# A minibinder against a clostridial PTS EIIA type-1 domain

The target is a PTS EIIA type-1 domain-containing protein from Clostridiaceae, and the binder is a 92-residue minibinder. Domains of this family pass phosphate along the relay that powers bacterial sugar uptake.

Target sequence: MAQKVDLYMPVRGELLPLNEVNNYLAEDSVDGLGVGILPQEDLFYAPVSGEVVLVGENHNVVGIAVTPELTILLHCGIHCEGLEGRGFSSYVRVGDQVTLGDKLLYMDRDYVSNHGDPTTPLIISNRTGVRHVNIDYSVTDIFQKFMEIHLK

Starting binder sequence: MSERFSPDNLQEVIFGGIAEVVRDSFSPSQQREIVDEVAEAADLSDDDLRALAAYGAALRRGEADLDDERIEELVERVRANNIRVLAEVRSR

Folding the sequences together gives this model.
Amino acid sequence: MAQKVDLYMPVRGELLPLNEVNNYLAEDSVDGLGVGILPQEDLFYAPVSGEVVLVGENHNVVGIAVTPELTILLHCGIHCEGLEGRGFSSYVRVGDQVTLGDKLLYMDRDYVSNHGDPTTPLIISNRTGVRHVNIDYSVTDIFQKFMEIHLK
Amino acid sequence: MSERFSPDNLQEVIFGGIAEVVRDSFSPSQQREIVDEVAEAADLSDDDLRALAAYGAALRRGEADLDDERIEELVERVRANNIRVLAEVRSR
Repeated sequence: MAQKVDLYMPVRGELLPLNEVNNYLAEDSVDGLGVGILPQEDLFYAPVSGEVVLVGENHNVVGIAVTPELTILLHCGIHCEGLEGRGFSSYVRVGDQVTLGDKLLYMDRDYVSNHGDPTTPLIISNRTGVRHVNIDYSVTDIFQKFMEIHLK
Repeated sequence: MSERFSPDNLQEVIFGGIAEVVRDSFSPSQQREIVDEVAEAADLSDDDLRALAAYGAALRRGEADLDDERIEELVERVRANNIRVLAEVRSR
């Protein structure tokens, strides 16, 4: 039987197609796999259990490895490199084992909205091991299942 | 430090959907290191790199050509190594 990985909302918010996130994917790109989140809260939680393999220098990006070939990237705030980490905090370090629902990141949405874009992509790092992804864009509440990743 | 290929063209192709994560999380010098290390990990020849750079240049001109099986295979090989290399560079 093919393996399945379920993802749960890391924050209360609205989901939108990843290709509708402003200036995030290269034009005509079919490589991006994931969603955008319009967050309604400032604190983000692990959408899946796994190992933290990446924390961005500016504390607004966390990568969680679910399997050796599947990493989920949470990118809190886009076009925010000029903030140099202001408005962001990380609760995790590389090497940490996280359980679904553990605290990951804090983003001051008021600050970020005035200086950047608080839109939050959640992406699958590489589609090579992925057969299919089902996304329920109607989900809004934290810790509700919104995505099923079907592995090869 | 080789300057064999345009960094911008190659980076866009190598990183793909994670390009914005990389730009936001790593310095320009680290981004160049990641490109070099991914190319090495994916066992890319100089001819492979030249082909990918040319593809990247074509994309920038709006001349996307997705009928090239060689390019598709090279991109897949590169993308399979991205996260591991990102993690290695971050840990230094």

Every structure and every effect on binding described here comes from a structure prediction model; they are presumably reasonable guesses, but nothing has been measured.

In the starting model, the binder covers a mixed surface. The greasy part of the target includes Leu54, Thr71, Leu73 and the edge of Ser125. Binder Ile18 packs on target Leu73 and Ser125, while binder Ile83, on helix 5, packs on target Thr71, Leu73 and Ser125. Binder Phe26 covers target Leu54.

Around this lies a polar rim. On binder helix 2, Glu20 packs on target Tyr24, Val21 packs on target His75, and Asp24 hydrogen-bonds to target Asn58, Asn60 and His75, although it sits close to the like-charged target Glu81. On binder helix 5, Arg79 forms a salt bridge with target Asp31, and Arg90 forms another with target Glu57.

Each variant below is compared with the parent sequence, meaning the best design so far.

## 1. R90H

The mutation R90H, near the end of binder helix 5, is predicted to bind much more weakly, so the parent sequence stays as it is. In the parent, Arg90 packs on target Leu54 and Glu57 and pairs its positive charge with Glu57. With histidine, the model no longer settles on a clear placement for the binder, so no new contacts can be read. Histidine is smaller and mostly uncharged near neutral pH, so a weaker pairing with Glu57 may contribute, at least in this sequence context.

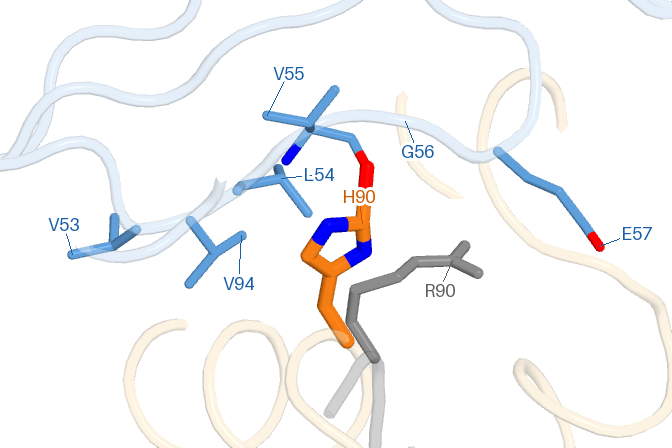
Close-up of R90H near target Leu54, Val55 and Glu57, with the old side chain in gray, the new one in orange and the target's residues in blue. Each close-up shows one of several predicted models, with close polar atoms joined by dashes; the text goes by what most predictions agree on, which may be fewer bonds.

## 2. S25R + I83Q + R90I

This variant joins three mutations: S25R on binder helix 2, and I83Q and R90I on binder helix 5. It is predicted to bind much more weakly and is not carried forward. Before the change, Ser25 only lightly meets target Gly56, Glu57 and Val61, Ile83 packs on target Thr71, Leu73 and Ser125, and Arg90 holds its salt bridge with target Glu57. Afterwards the binder has no reliable position on the target. Glutamine's polar side chain is probably a poor replacement for isoleucine beside Leu73, but the three mutations arrive together and none can be blamed alone.

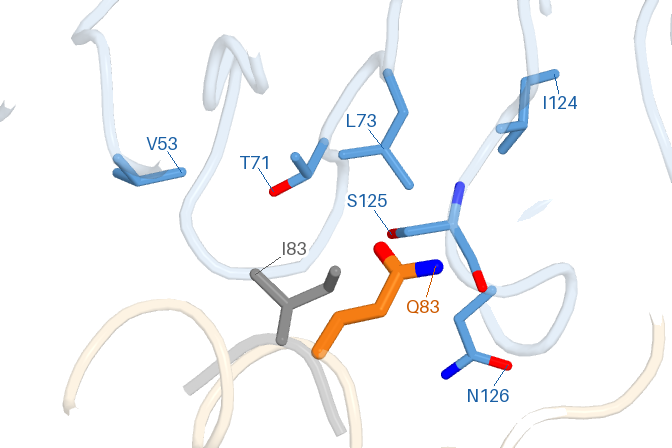
Close-up of I83Q, laid onto the earlier design's pose, with target Thr71, Leu73 and Ser125.

## 3. I18Y + E20D + R90I

Here I18Y changes a binder loop, E20D the start of helix 2, and R90I the end of helix 5. The variant is predicted to bind much more weakly, and the parent sequence is kept. Ile18 had packed on target Leu73 and Ser125, Glu20 on target Tyr24, and Arg90 on target Leu54 and Glu57. The prediction offers no dependable arrangement to replace these. Tyrosine is much bulkier than isoleucine and may not fit at position 18, yet the shorter acid at 20 or the lost charge at 90 could matter as much.

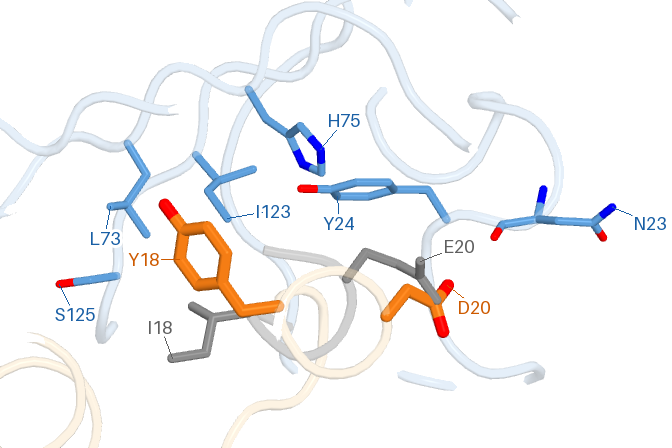
Close-up of I18Y and E20D, laid onto the earlier design's pose, with target Tyr24, Leu73 and Ser125.

## 4. A87I

A87I enlarges a small side chain on binder helix 5. The variant is predicted to bind about as tightly as the parent sequence, which therefore stays unchanged. Ala87 makes only slight contact with target Val53, whereas Ile87 packs on it properly. At the same time, binder Ile83 loses its packing on target Thr71 and Leu73. The new greasy contact may simply be offset by those lost nearby on the same helix.

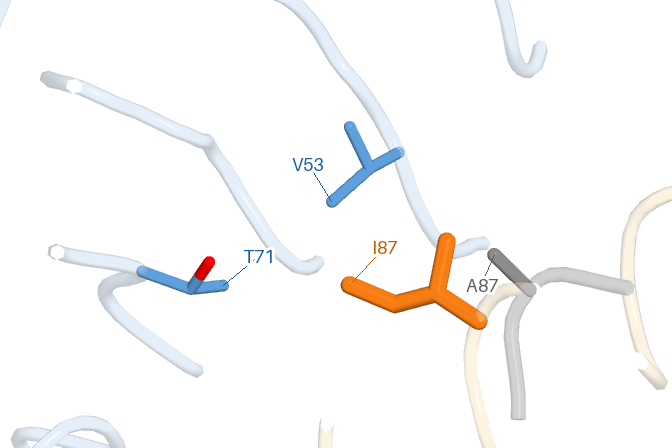
Close-up of A87I with target Val53 and Thr71.

## 5. I83M

I83M swaps one greasy side chain for another on binder helix 5. The variant is predicted to bind more tightly and becomes the new parent sequence. Met83 packs on target Thr71, Leu73 and Ser125, exactly the residues Ile83 touched, so the list of contacts does not explain the gain. Methionine is longer and more flexible than isoleucine, and may fill the same space a little better.

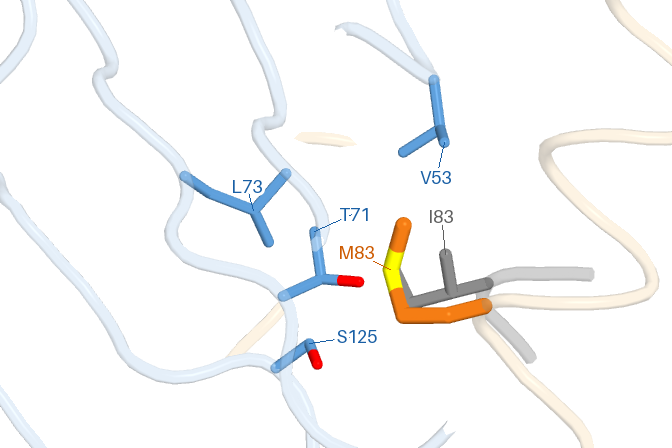
Close-up of I83M with target Thr71, Leu73 and Ser125.

## 6. P7L + G17V + A87I

Three mutations are added to the Met83 parent: P7L on binder helix 1, G17V in the loop before helix 2, and A87I on helix 5. The variant is predicted to bind more tightly, and all three are carried forward.

Position 7 has no steady contact with the target before or after. Gly17, with no side chain to offer, only brushes several target residues, including Leu25 and Ile123; Val17 packs on both. Ile87 again packs on target Val53. Elsewhere, binder Arg79 moves its salt bridge from target Asp31 to target Glu27, keeping a partner of opposite charge. The added greasy contact at 17 may help, but the improvement belongs to the set. A87I made little difference alone in the earlier Ile83 background, and neither P7L nor G17V is tested separately.

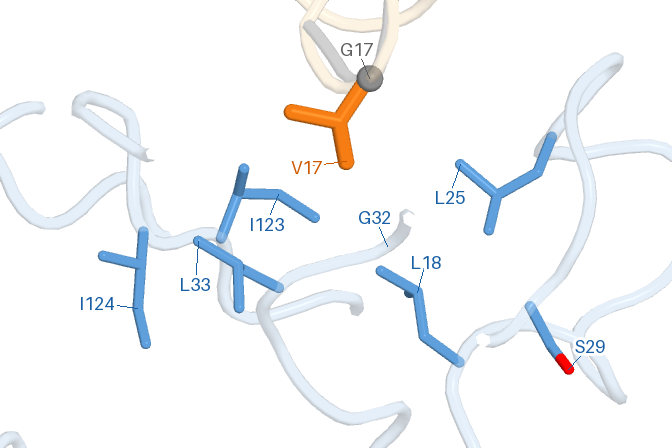
Close-up of G17V with target Leu25, Leu33 and Ile123.

## 7. E12D + E20L + Q30Y

This variant combines E12D on binder helix 1, E20L on helix 2 and Q30Y on helix 3. It is predicted to bind much more weakly, and none of the mutations is kept. In the parent, Glu12 packs on target Ala26, Glu20 packs on target Tyr24, and Gln30 lies lightly against target Glu57. In the variant the binder's placement becomes uncertain, so the fate of these contacts is unknown. Leucine at 20 gives up a charge at the polar rim, which may be unfavorable, but the other two mutations leave that unproven.

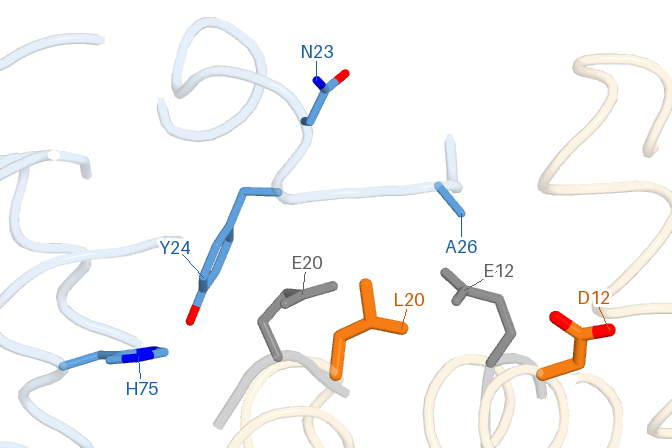
Close-up of E20L and E12D, laid onto the earlier design's pose, with target Asn23, Tyr24 and Ala26.

## 8. R90H

The mutation from the first variant returns, now in a parent carrying Leu7, Val17, Met83 and Ile87. This time R90H is predicted to bind more tightly, and it is carried forward.

Arg90 had packed on target Leu54, hydrogen-bonded through its side chain to the backbone of target Val55, and formed a salt bridge with target Glu57. His90 keeps only the packing on Leu54. Elsewhere, binder Leu59 gains packing on target Glu27. On paper the mutation gives up more than it gains, so the contacts do not account for the result. What they do show is that the charge pairing at 90 is not essential in this context, and that the same mutation can have opposite predicted effects in different parents.

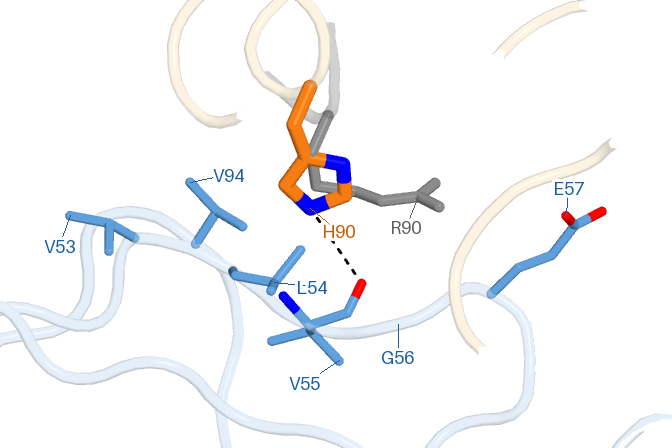
Close-up of R90H in the later parent, with target Leu54, Val55 and Glu57.

## 9. A19L

A19L places a larger side chain at the start of binder helix 2. The variant is predicted to bind much more weakly, and Ala19 remains. Ala19 has no steady contact with the target, so there is no direct interaction to lose, and the variant yields no trustworthy pose to inspect. Leucine's extra bulk may disturb the neighboring residues, several of which do touch the target.

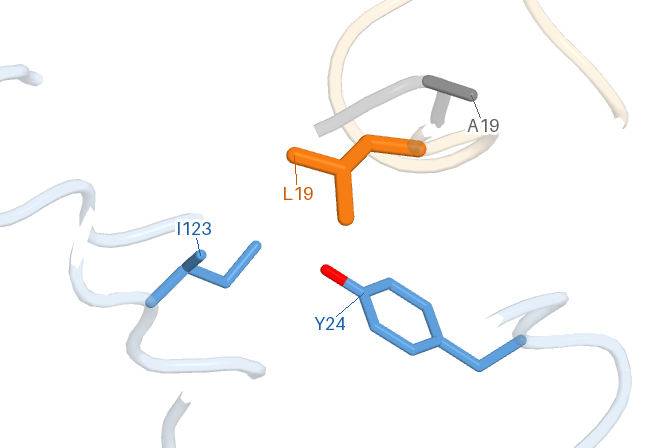
Close-up of A19L with target Tyr24 and Ile123.

## 10. E20P

E20P changes the helix 2 residue that packs on target Tyr24. It is predicted to bind much more weakly, so Glu20 stays in the parent sequence. The model cannot place this variant clearly either. Proline fits poorly within most helices, and a disturbed helix 2 is a likely reason, since Val21 and Asp24 sit on the same helix and both meet the target.

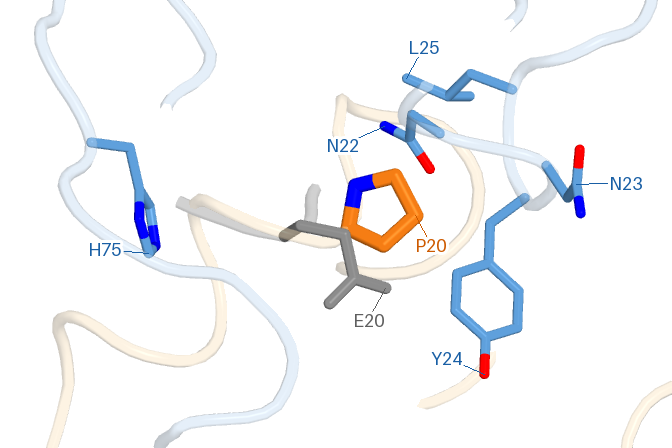
Close-up of E20P with target Asn23, Tyr24 and His75.

## 11. E12D + D24N + R79F

The three mutations here are E12D on binder helix 1, D24N on helix 2 and R79F on helix 5. Together they are predicted to bind more weakly, though the loss is less severe than in several earlier variants, and the parent sequence is unchanged.

Asp12 still packs on target Ala26. Asn24 keeps its packing on target His75 and Glu81 but loses the hydrogen bonds that Asp24 made to target Asn58, Asn60 and His75. Phe79 gives up Arg79's salt bridge with target Glu27 and packs on target Arg127 instead. Losing a pair of opposite charges may weaken the variant, but the missing hydrogen bonds at 24 are an equally open explanation.

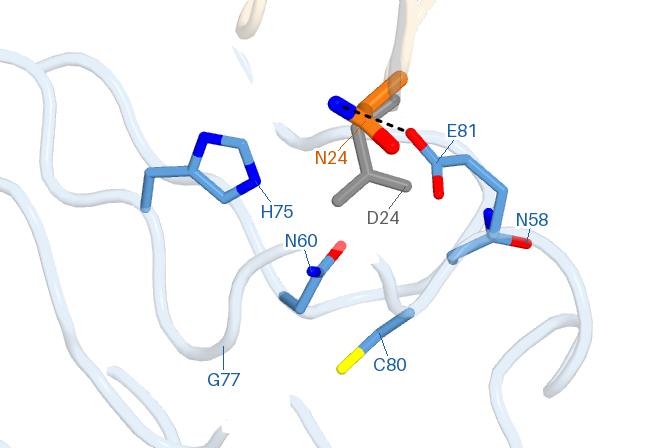
Close-up of D24N with target Asn58, Asn60, His75 and Glu81.

## 12. L59Y

L59Y alters a binder helix 4 residue that packs on target Glu27. The variant is predicted to bind much more weakly, and Leu59 is retained. With tyrosine in place, no clear binding arrangement emerges. Tyrosine is larger and carries a polar hydroxyl, so it may not fit where leucine does, although one modest contact hardly explains so large a loss.

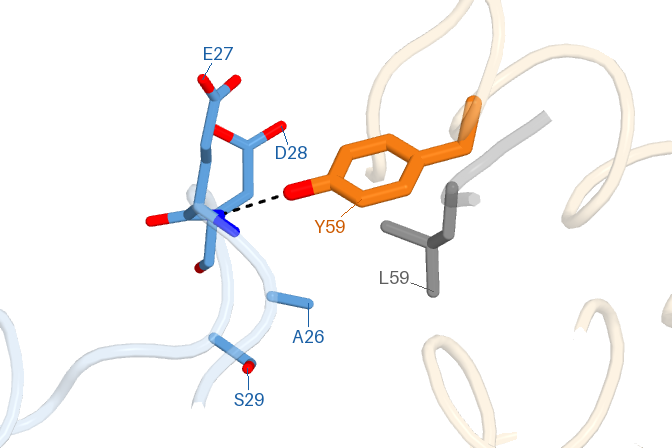
Close-up of L59Y with target Ala26 and Glu27.

## 13. V21Q

V21Q puts a polar side chain on binder helix 2, where Val21 packs on target Leu73 and His75. It is predicted to bind much more weakly, and Val21 stays. The variant's position on the target is too uncertain to read new contacts. Glutamine is a poor match for greasy Leu73, which probably contributes.

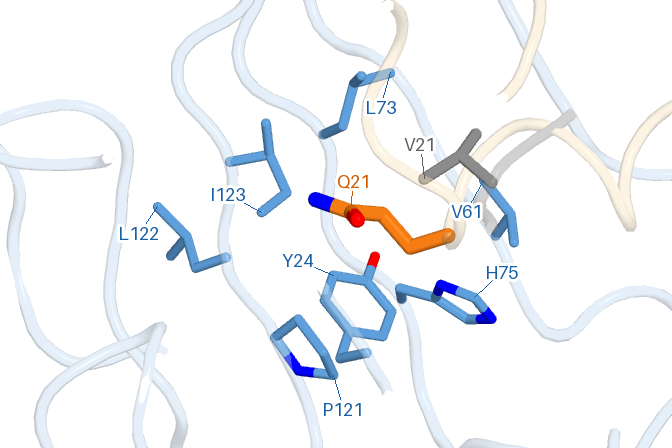
Close-up of V21Q, laid onto the earlier design's pose, with target Val61, Leu73 and His75.

## 14. E12V + V17Y + V21M

This variant unites E12V on binder helix 1, V17Y in the loop and V21M on helix 2. It is predicted to bind much more weakly, and the parent sequence is kept, even though many contacts can be read.

Val12 only grazes target Ala26. Tyr17 forms a hydrogen bond from its own backbone to target Ser29, and its side chain bonds to the backbone of target Ile124 and Ser125; it packs on target Gly32, Ile123 and Arg127, but no longer on Leu25 or Leu33. Met21 holds target Leu73 and His75 and adds Val61. Meanwhile, binder Ile18 loses target Leu73, and binder Met83 loses target Thr71. These greasy losses may outweigh the polar gains. No single mutation can be held responsible, but a longer list of contacts clearly does not guarantee tighter predicted binding.

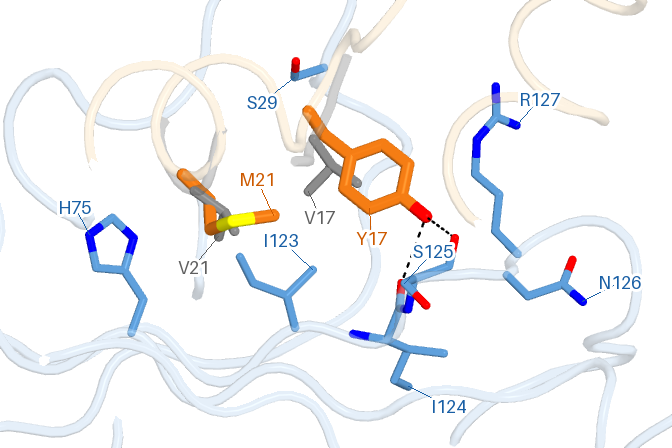
Close-up of V17Y and V21M with target Ser29, His75, Ile123 and Ser125.

## 15. E20K

E20K reverses the charge on binder helix 2 beside target Tyr24. The variant is predicted to bind about as tightly as the parent sequence, and Glu20 is retained. Lys20 still packs on Tyr24, and its side chain adds hydrogen bonds to the backbone of target Asn23 and Tyr24. Those extra bonds bring no clear predicted benefit, perhaps because they lie at a polar rim where water can compete.

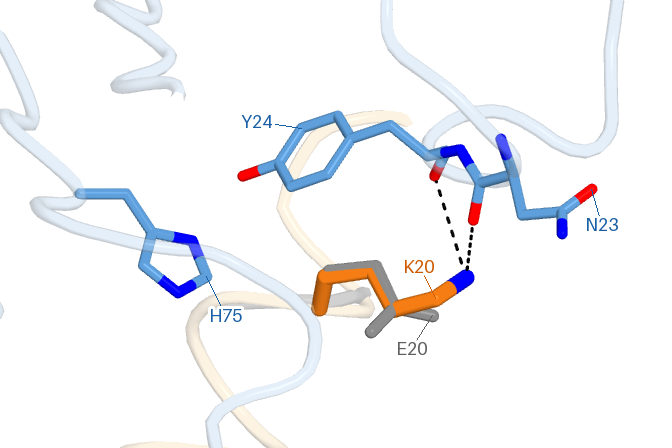
Close-up of E20K with target Asn23 and Tyr24.

## 16. D24S

D24S shortens a charged side chain on binder helix 2 to a small neutral one. Its predicted binding is essentially level with the parent's, so Asp24 stays. Ser24 keeps the backbone hydrogen bond to target Asn58 and the hydrogen bond to target Asn60. It loses the hydrogen bond to target His75 and the packing on His75 and Glu81. Removing a negative charge from beside Glu81 may compensate for those losses.

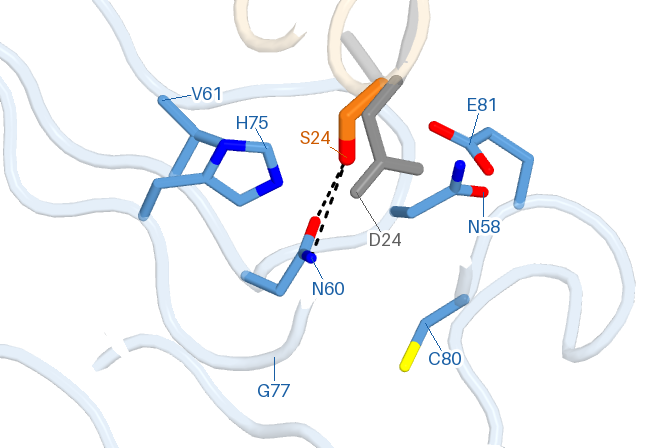
Close-up of D24S with target Asn58, Asn60, His75 and Glu81.

## The best design

The best design is the parent sequence that emerged from the eighth variant. It differs from the start by P7L, G17V, I83M, A87I and R90H, and is predicted to bind far more tightly than the starting binder.

Final binder sequence: MSERFSLDNLQEVIFGVIAEVVRDSFSPSQQREIVDEVAEAADLSDDDLRALAAYGAALRRGEADLDDERIEELVERVRANNMRVLIEVHSR

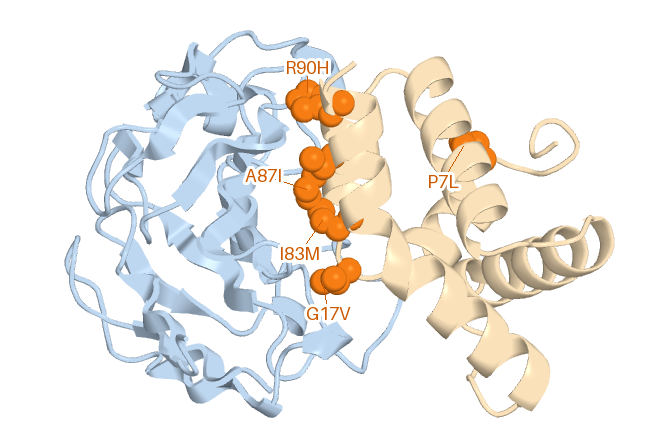
The whole final complex, with the target in pale blue, the binder in pale orange and the side chains that differ from the start as orange spheres.

## What this target wants from a binder

The predictions favor a greasy core with a tolerant polar rim. At binder position 83, a flexible greasy side chain suits target Thr71, Leu73 and Ser125, with methionine favored over isoleucine. Position 21 favors valine against target Leu73 and His75; glutamine alone is strongly disfavored, while methionine appears only in a poor combination. Isoleucine at 18, valine at 17 and isoleucine at 87 extend this greasy surface, although the benefit of the last two is seen only within a set.

At the rim, position 20 accepts either glutamate or lysine beside target Tyr24, but not proline. Position 24 accepts aspartate or serine, both of which hydrogen-bond to target Asn58 and Asn60. Arginine at 79 offers a positive charge to target Glu27, and its loss accompanies weaker predicted binding in a mixed variant. Position 90 depends on context: histidine is favored only after the other changes are in place.

The predictions advise against polar groups in the greasy core and against added bulk at positions 19 and 59. They also suggest retesting a mutation when its surroundings change, and not judging a design by its number of contacts.